The starting design is a nanobody directed at a cyclin-dependent kinases regulatory subunit from flowering plants (Mesangiospermae). All structures and binding effects here are computed predictions, not experimental measurements.

Target sequence: MGQIKYSEKYFNDTYEYRILVLPPEVAKLLPKNRLLSENEWRAIGVQQSRGSVHYAIHHLETHIMLFRRRINYQQQ

Starting nanobody: EVQLVESGGGLVQPGGSLRLSCAASGFTILSLHEIGWVRRAPGKGEELVAYLQILLGATWYADSVKGRFTISADISKNTAYLQMNSLRVEDTAVYYCARRDPFTSRGREYDYWGQGTLVTVSS

Modelled complex:
């Protein structure tokens, strides 16, 4: 079974971002054109820090998930 | 076989502008890639000037160039760019374009590099 690939983090002034690339067997589990809740993406094997949000869909490359989290989450 | 080729360097007066291009051949620049611009001035080591994660549009700039330089990419032309405005004498350096796959590297270590293009800022 293939591994989920996690990019390094990228930042702007507000958020940290991460790109995930799903292997085919996991990508088949994604609902089409819908953002997943935390419980849902953890259920398919995604591991991200608390406060991470699946915030955008790549409509052409459905095996890609886009995540963000507020940059000062732990300090709030 | 796999190349990044920089162009657009040259001699320019302080306060001027240049646009550097970085064309890829032998491979395709993908939206998942990170593109970086690194410069070397005489007597100094490498300085990472800017990077771009193309899919996210996420950029970073060194404090020495922030507000003056803009990194961009046009995947359809397989090319990345560095727009350099308000140039200063201290920007004089050889500028290198570099690429990495942020899923396969630990830290910010670029695996493909260009040959460099010289930028000279002088009166």
């Amino acid at each position: 079974m293939g591994q989920i690939k996690y990019s390094e983090k990228y930042f702007n002034d507000t958020y940290e971002y991460r790109i995930l690339v799903l292997p085919p067997e996991v990508a088949k589990l994604l609902p089409k054109n819908r953002l997943l809740s935390e419980n849902e993406w953890r259920a398919i094997g995604v591991q991200q820090s608390r406060g991470s949000v699946h915030y955008a869909i790549h409509h052409l490359e459905t095996h890609i998930m886009l995540f963000r989290r507020r940059i000062n989450y732990q300090q709030q | 076989e796999v190349q990044l080729v920089e162009s657009g360097g040259g001699l320019v007066q302080p306060g001027g502008s240049l646009r550097l291009s970085c064309a890829a051949s032998g491979f395709t620049i993908l939206s998942l890639h990170e593109i970086g611009w690194v410069r070397r001035a005489p007597g100094k080591g490498e300085e990472l000037v800017a990077y771009l994660q193309i899919l996210l549009g996420a950029t970073w700039y060194a404090d020495s160039v922030k507000g003056r330089f803009t990194i961009s990419a046009d995947i359809s032309k397989n090319t990345a760019y560095l727009q350099m405005n308000s140039l200063r004498v201290e920007d004089t350096a050889v500028y290198y374009c570099a690429r990495r796959d942020p899923f396969t590297s630990r830290g910010r270590e670029y695996d493909y590099w260009g040959q460099g293009t010289l930028v000279t800022v002088s009166s």

Numbering is sequential along each chain, not by an antibody scheme. The nanobody sits across several target strands and their neighbouring loops. Its E34, Y51, Q53, L56, A58 and P102 surround target Y10, with E34 supplying a hydrogen bond, while its L32, Q53, L55, L56 and F103 meet target I19. Binder F103 also lies along target K5 to S7, and binder R100 and R108 form salt bridges with target E8. Every replacement is in the nanobody, and each mutant is built on and compared with the best design so far, the incumbent.

## Mutant 1: S31N

S31N, in CDR1, is predicted to weaken binding. Neither serine nor asparagine holds a steady contact here, but binder E34 loses its packing against target Y10, and binder L55 against target I19. The cost therefore seems indirect, and the starting design stays.

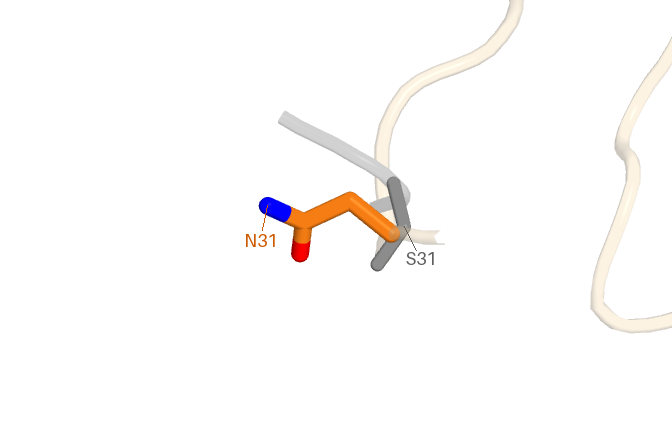
S31N, with no target residue near enough to draw; close-ups show old side chains in gray, new ones in orange and target residues in blue. In every panel, a dashed line is a polar contact in that particular model; some don't hold up in repeat predictions, and the text doesn't count them.

## Mutant 2: Q53I

Q53I, in CDR2, brings a large predicted loss. Glutamine rests against target Y10 and I19, whereas the mutant cannot be placed reliably on the target. Isoleucine may fit this space poorly, though there are no dependable new contacts to confirm that. Q53 stays.

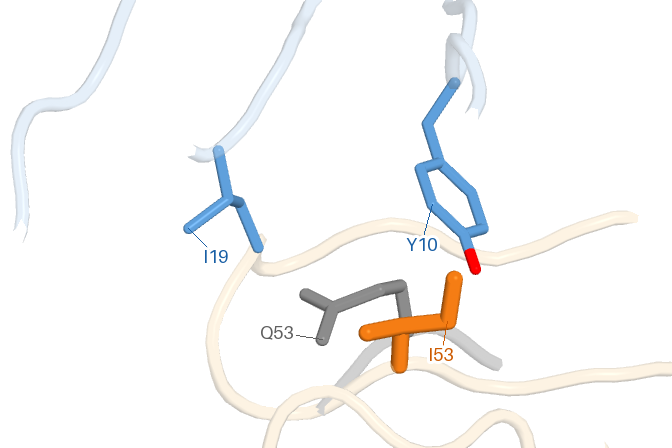
Q53I laid onto the incumbent's pose, beside target Y10 and I19.

## Mutant 3: A58V

With A58V in CDR2, predicted binding is improved. Alanine touches only target Y10; valine keeps that contact and also reaches target Y17, although binder Q53 lets go of target I19. A modest increase in nonpolar bulk plausibly covers the aromatic rings better. This mutant becomes the incumbent.

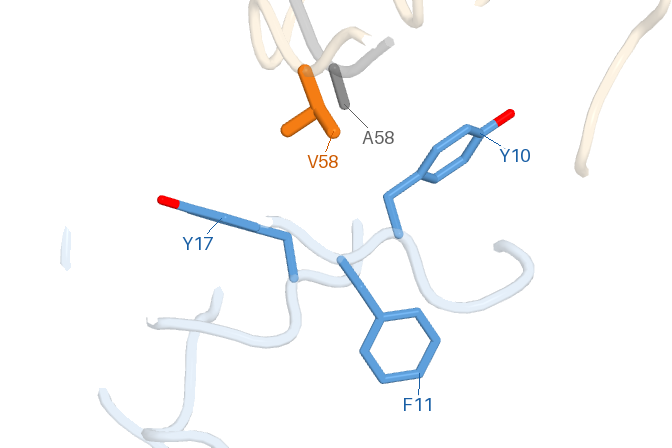
A58V with target Y10, F11 and Y17.

## Mutant 4: E34P and Y51F

E34P in CDR1 with Y51F in CDR2 is predicted to be about neutral. Both new side chains still lie against target Y10, but the hydrogen bond from E34 disappears. Binder L55, P102 and F103 also lose contact with target L66, Y10 and I19, respectively. The contacts do not explain why this costs so little. Neither replacement is kept.

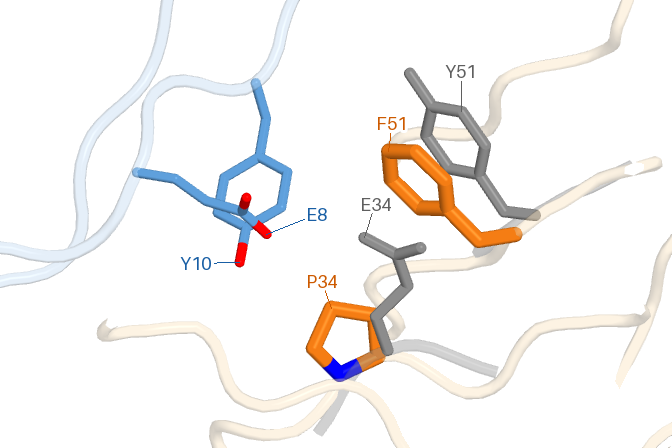
E34P and Y51F with target E8 and Y10.

## Mutant 5: L32Y

The CDR1 replacement L32Y gives a poorer predicted binder and is not adopted. Tyrosine meets target I19 and I64, just as leucine does. Elsewhere, binder S31 gains a hydrogen bond to target E61, and binder Q53 and P102 pick up target I19 and S7, respectively. These additions leave the loss unexplained: more contacts need not mean a better design.

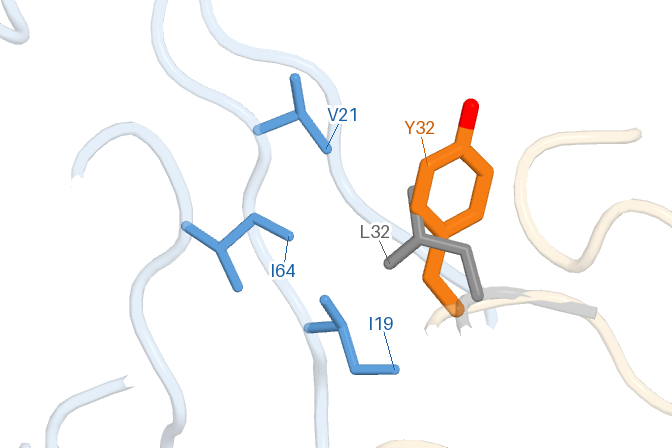
L32Y with target I19, V21 and I64.

## Mutant 6: V58L and R100F

Combining V58L in CDR2 with R100F in CDR3 is predicted to be strongly deleterious. No trustworthy complex emerges. Phenylalanine cannot reproduce the salt bridge from R100 to target E8, and leucine may crowd target Y10 and Y17 where valine fits. Either could be responsible, and both are dropped.

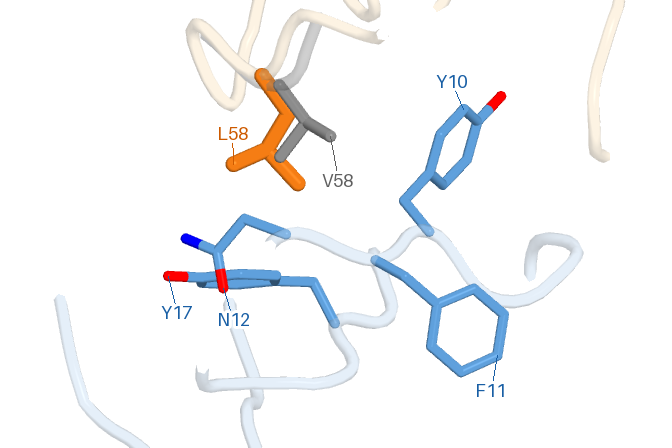
V58L with target Y10, F11, N12 and Y17.

## Mutant 7: S105T

After S105T in CDR3, predicted binding is essentially unchanged. Serine and threonine alike only graze target E8, so the extra methyl group probably has little to act on. The incumbent keeps S105.

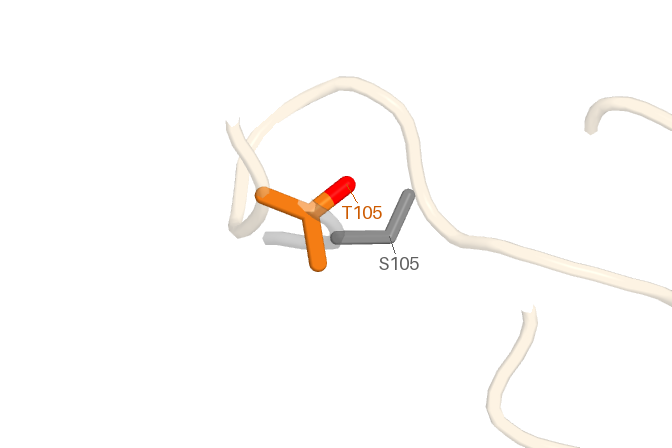
S105T, with no target residue close enough to be shown.

## Mutant 8: S31Q and V58M

S31Q in CDR1 and V58M in CDR2 together produce a predicted loss. Serine's faint contact with target H58 goes, while methionine extends valine's reach from target Y10 and Y17 to F11 and N12 as well. Binder R100 gains a hydrogen bond to target Y10, but binder E34 stops packing against that ring. The long, flexible methionine may unsettle this cluster, or glutamine may carry the cost. The incumbent stands.

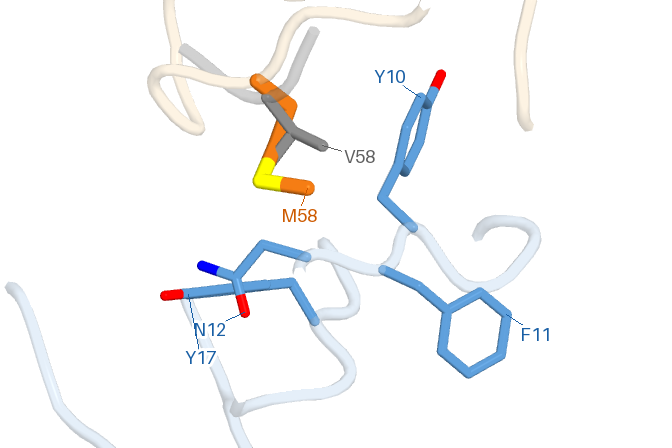
V58M with target Y10, F11, N12 and Y17.

## Mutant 9: F103N and G107K

The CDR3 pair F103N and G107K is predicted to weaken binding greatly, and is discarded. In the incumbent, F103 spans target K5, Y6, S7, I19 and V21, while G107 merely brushes target E8. The mutant's placement is uncertain. Trading a broad ring for a small polar amide is a likely cause, but the lysine's share cannot be separated.

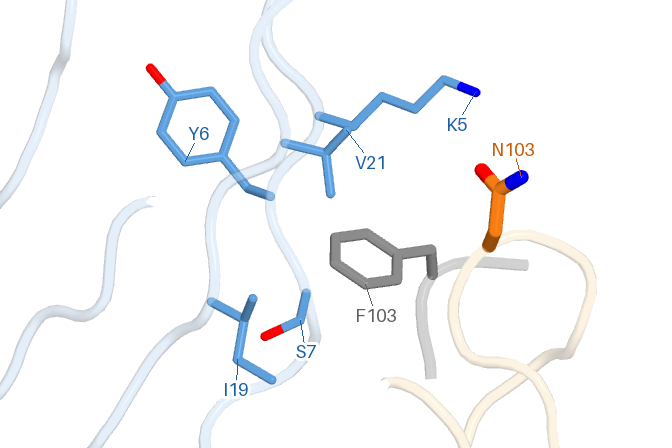
F103N laid onto the incumbent's pose, with target K5, Y6, S7, I19 and V21.

## Mutant 10: E34L and F103Y

E34L in CDR1 plus F103Y in CDR3 makes a far poorer predicted binder, with no reliable binding arrangement. Leucine cannot make glutamate's hydrogen bond to target Y10, and tyrosine may bring a hydroxyl against the nonpolar target I19 and V21. Both explanations are tentative, and neither replacement is retained.

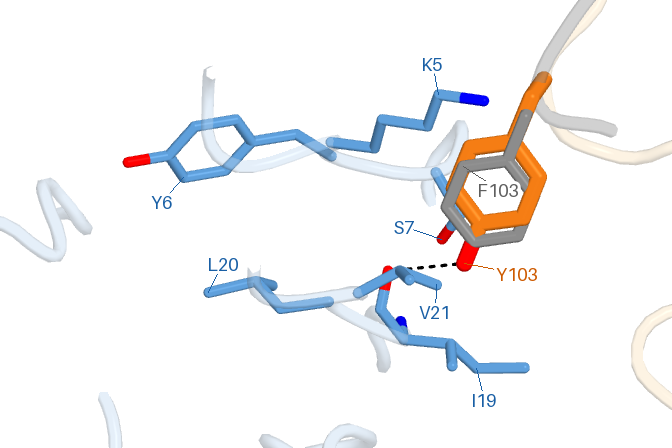
F103Y with target K5, Y6, S7, I19, L20 and V21.

## Mutant 11: L55P and P102S

With L55P in CDR2 and P102S in CDR3, predicted binding is sharply reduced. The incumbent's L55 covers target I19, H58 and L66, and its P102 touches target Y10 while making a backbone hydrogen bond with target E8. The mutant finds no convincing position. Because proline restricts the backbone, adding one and removing another could reshape both loops. The pair is rejected.

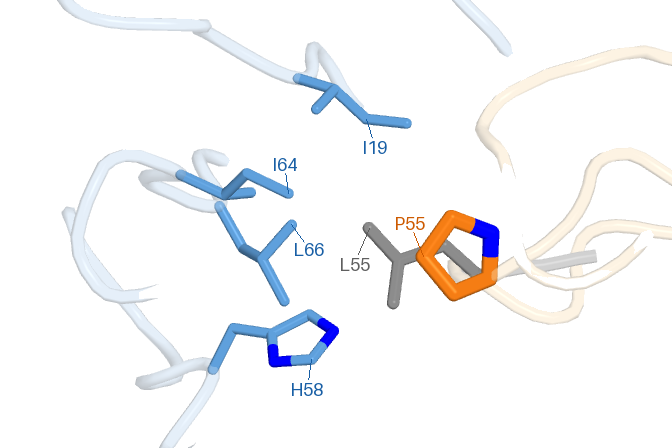
L55P laid onto the incumbent's pose, with target I19, H58, I64 and L66.

## Mutant 12: Q53V and R100G

Q53V in CDR2 with R100G in CDR3 is predicted to be deleterious. Valine preserves glutamine's contact with target Y10, but glycine gives up the salt bridge to target E8. Binder L56 gains a backbone hydrogen bond to target Y55, and binder L55 leaves target I19. The missing charge pair is a plausible cause, though it is not tested alone. The incumbent remains.

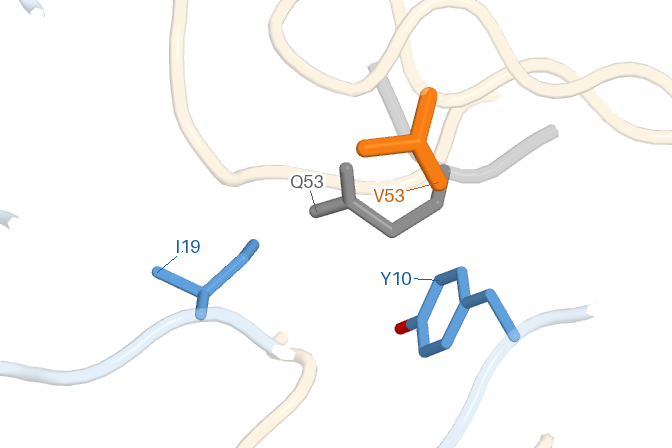
Q53V with target Y10 and I19.

## Mutant 13: L55H and L56I

The adjacent CDR2 replacements L55H and L56I lead to a large predicted loss. The two leucines share target I19 and between them reach target Y10, Y17, H58 and L66; how the mutant would sit is unclear. A more polar histidine and a differently branched isoleucine may match this largely hydrophobic surface poorly. Both leucines stay.

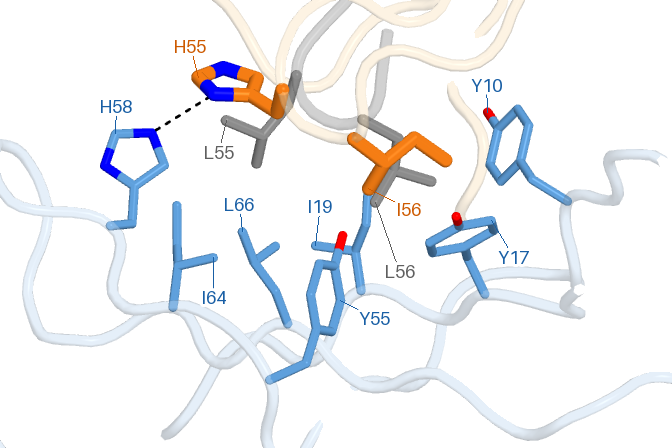
L55H and L56I with target Y10, Y17, I19, Y55, H58, I64 and L66.

## Mutant 14: P102G and F103W

P102G and F103W, both in CDR3, are together predicted to weaken binding severely. Glycine keeps the backbone hydrogen bond with target E8 but lacks proline's packing against target Y10. Tryptophan touches the same target residues as phenylalanine. A looser loop or an oversized ring could explain so large an effect from so little change in contacts. Neither is carried forward.

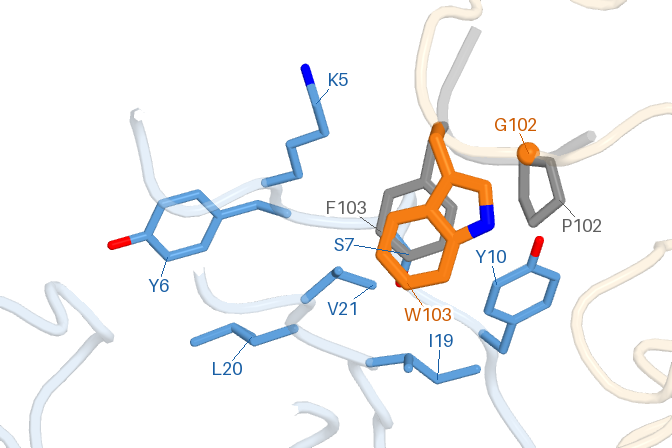
P102G and F103W with target K5, Y6, S7, Y10, I19, L20 and V21.

## Mutant 15: L32Y and H33Y

L32Y and H33Y, both in CDR1, are together predicted to strengthen binding, making a new incumbent. Y32 lies against target I19 and V21, where leucine meets I19 and I64. Position 33 has no steady contact before or after. Binder Q53 gains a hydrogen bond to target Y10 and contact with target I19, binder L56 reaches target Y55, and binder L55 loses target I19.

Since L32Y alone is a predicted loss on the same background, H33Y makes the difference, perhaps by changing how the loop presents Y32. Whether it would help without Y32 is untested.

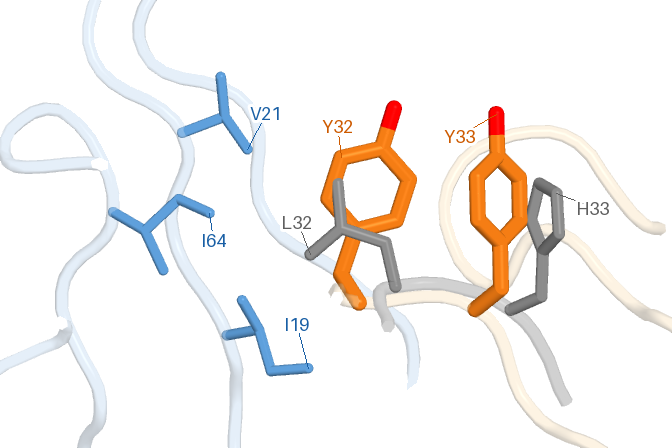
L32Y and H33Y with target I19, V21 and I64.

## Mutant 16: F103T and R106D

With F103T and R106D in CDR3, predicted binding is reduced. Threonine retains target K5, Y6 and S7 but misses I19 and V21, and aspartate loses arginine's glancing contact with target E8. Binder E34 now sits near the like-charged target E8, and contacts with target Y10 and Y55 are lost while others form with target E61 and I64. Less hydrophobic cover and charge repulsion may both contribute. The incumbent holds.

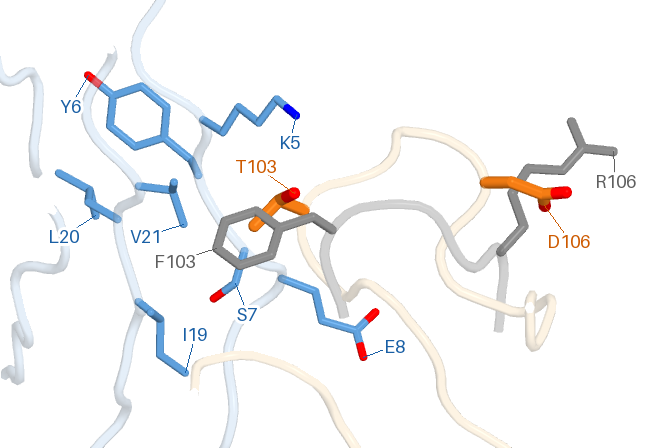
F103T and R106D with target K5, Y6, S7, E8, I19, L20 and V21.

## Mutant 17: T104I

T104I, in CDR3, is predicted to be roughly neutral and is not kept. Threonine has no persistent target contact, and isoleucine only skims target E8, a charged residue that presumably offers little to a hydrophobic side chain.

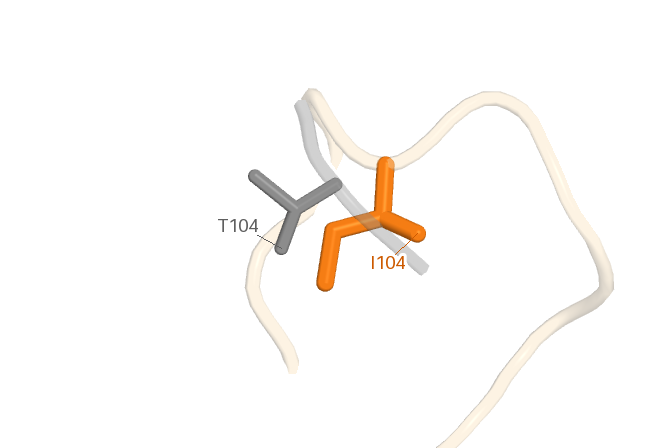
T104I, with no target residue near enough to appear.

## Mutant 18: Q53V and I54P

Q53V and I54P, neighbours in CDR2, yield a predicted gain and are both kept. Valine stays against target Y10 but gives up glutamine's hydrogen bond to it and the contact with target I19. Position 54 has no steady target contact in either form. Binder L55 regains target I19, while binder E34 loses packing against target Y10 and binder L56 loses target Y55 and L66. Contacts alone do not account for the gain. Proline may steady a useful loop shape, but neither replacement is isolated.

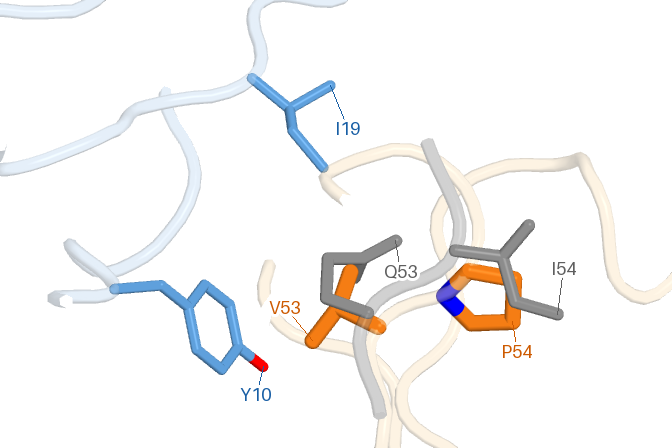
Q53V and I54P with target Y10 and I19.

## The resulting design and the target's preferences

The best design overall is mutant 18: EVQLVESGGGLVQPGGSLRLSCAASGFTILSYYEIGWVRRAPGKGEELVAYLVPLLGVTWYADSVKGRFTISADISKNTAYLQMNSLRVEDTAVYYCARRDPFTSRGREYDYWGQGTLVTVSS

It carries L32Y, H33Y, Q53V, I54P and A58V and is a far better predicted binder than the start, although confidence in its modelled interface is only moderate.

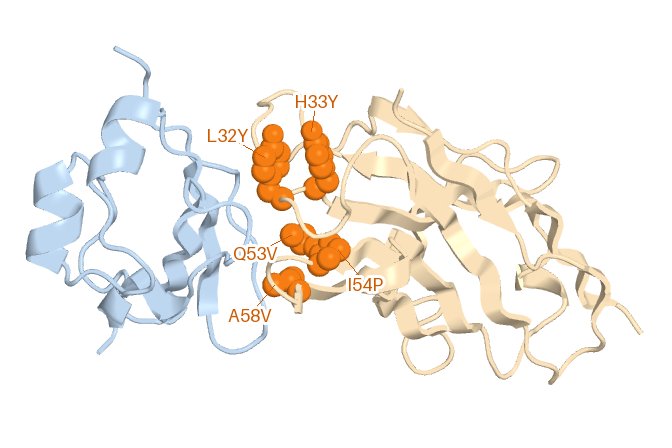
The whole final complex, with the target pale blue, the binder pale orange and side chains that differ from the start as orange spheres.

The predictions favor a close, mostly nonpolar enclosure of target Y10, formed by binder Y51, V53, L56, V58 and P102, with hydrogen bonds from binder E34 and R100. The E34 bond appears dispensable in at least one combination. At binder position 58, valine reaches target Y17 and does better than alanine; longer side chains fare poorly, though only tested in pairs.

Around target I19, the predictions favor leucines at binder positions 55 and 56, phenylalanine at 103, and tyrosine at 32 when accompanied by Y33. Target E8 is served by the positive charge of binder R100 and the backbone of binder P102. Residues that make no steady contact also deserve attention, since binder Y33 and P54 each belong to a favorable pair.

On the binder, the predictions argue against S31N, Q53I and L32Y alone, and show no benefit from T104I or S105T. Above all, they favor preserving L55, L56, R100, P102 and F103: every mutant that alters one of them is a poorer predicted binder, though each also carries a second replacement.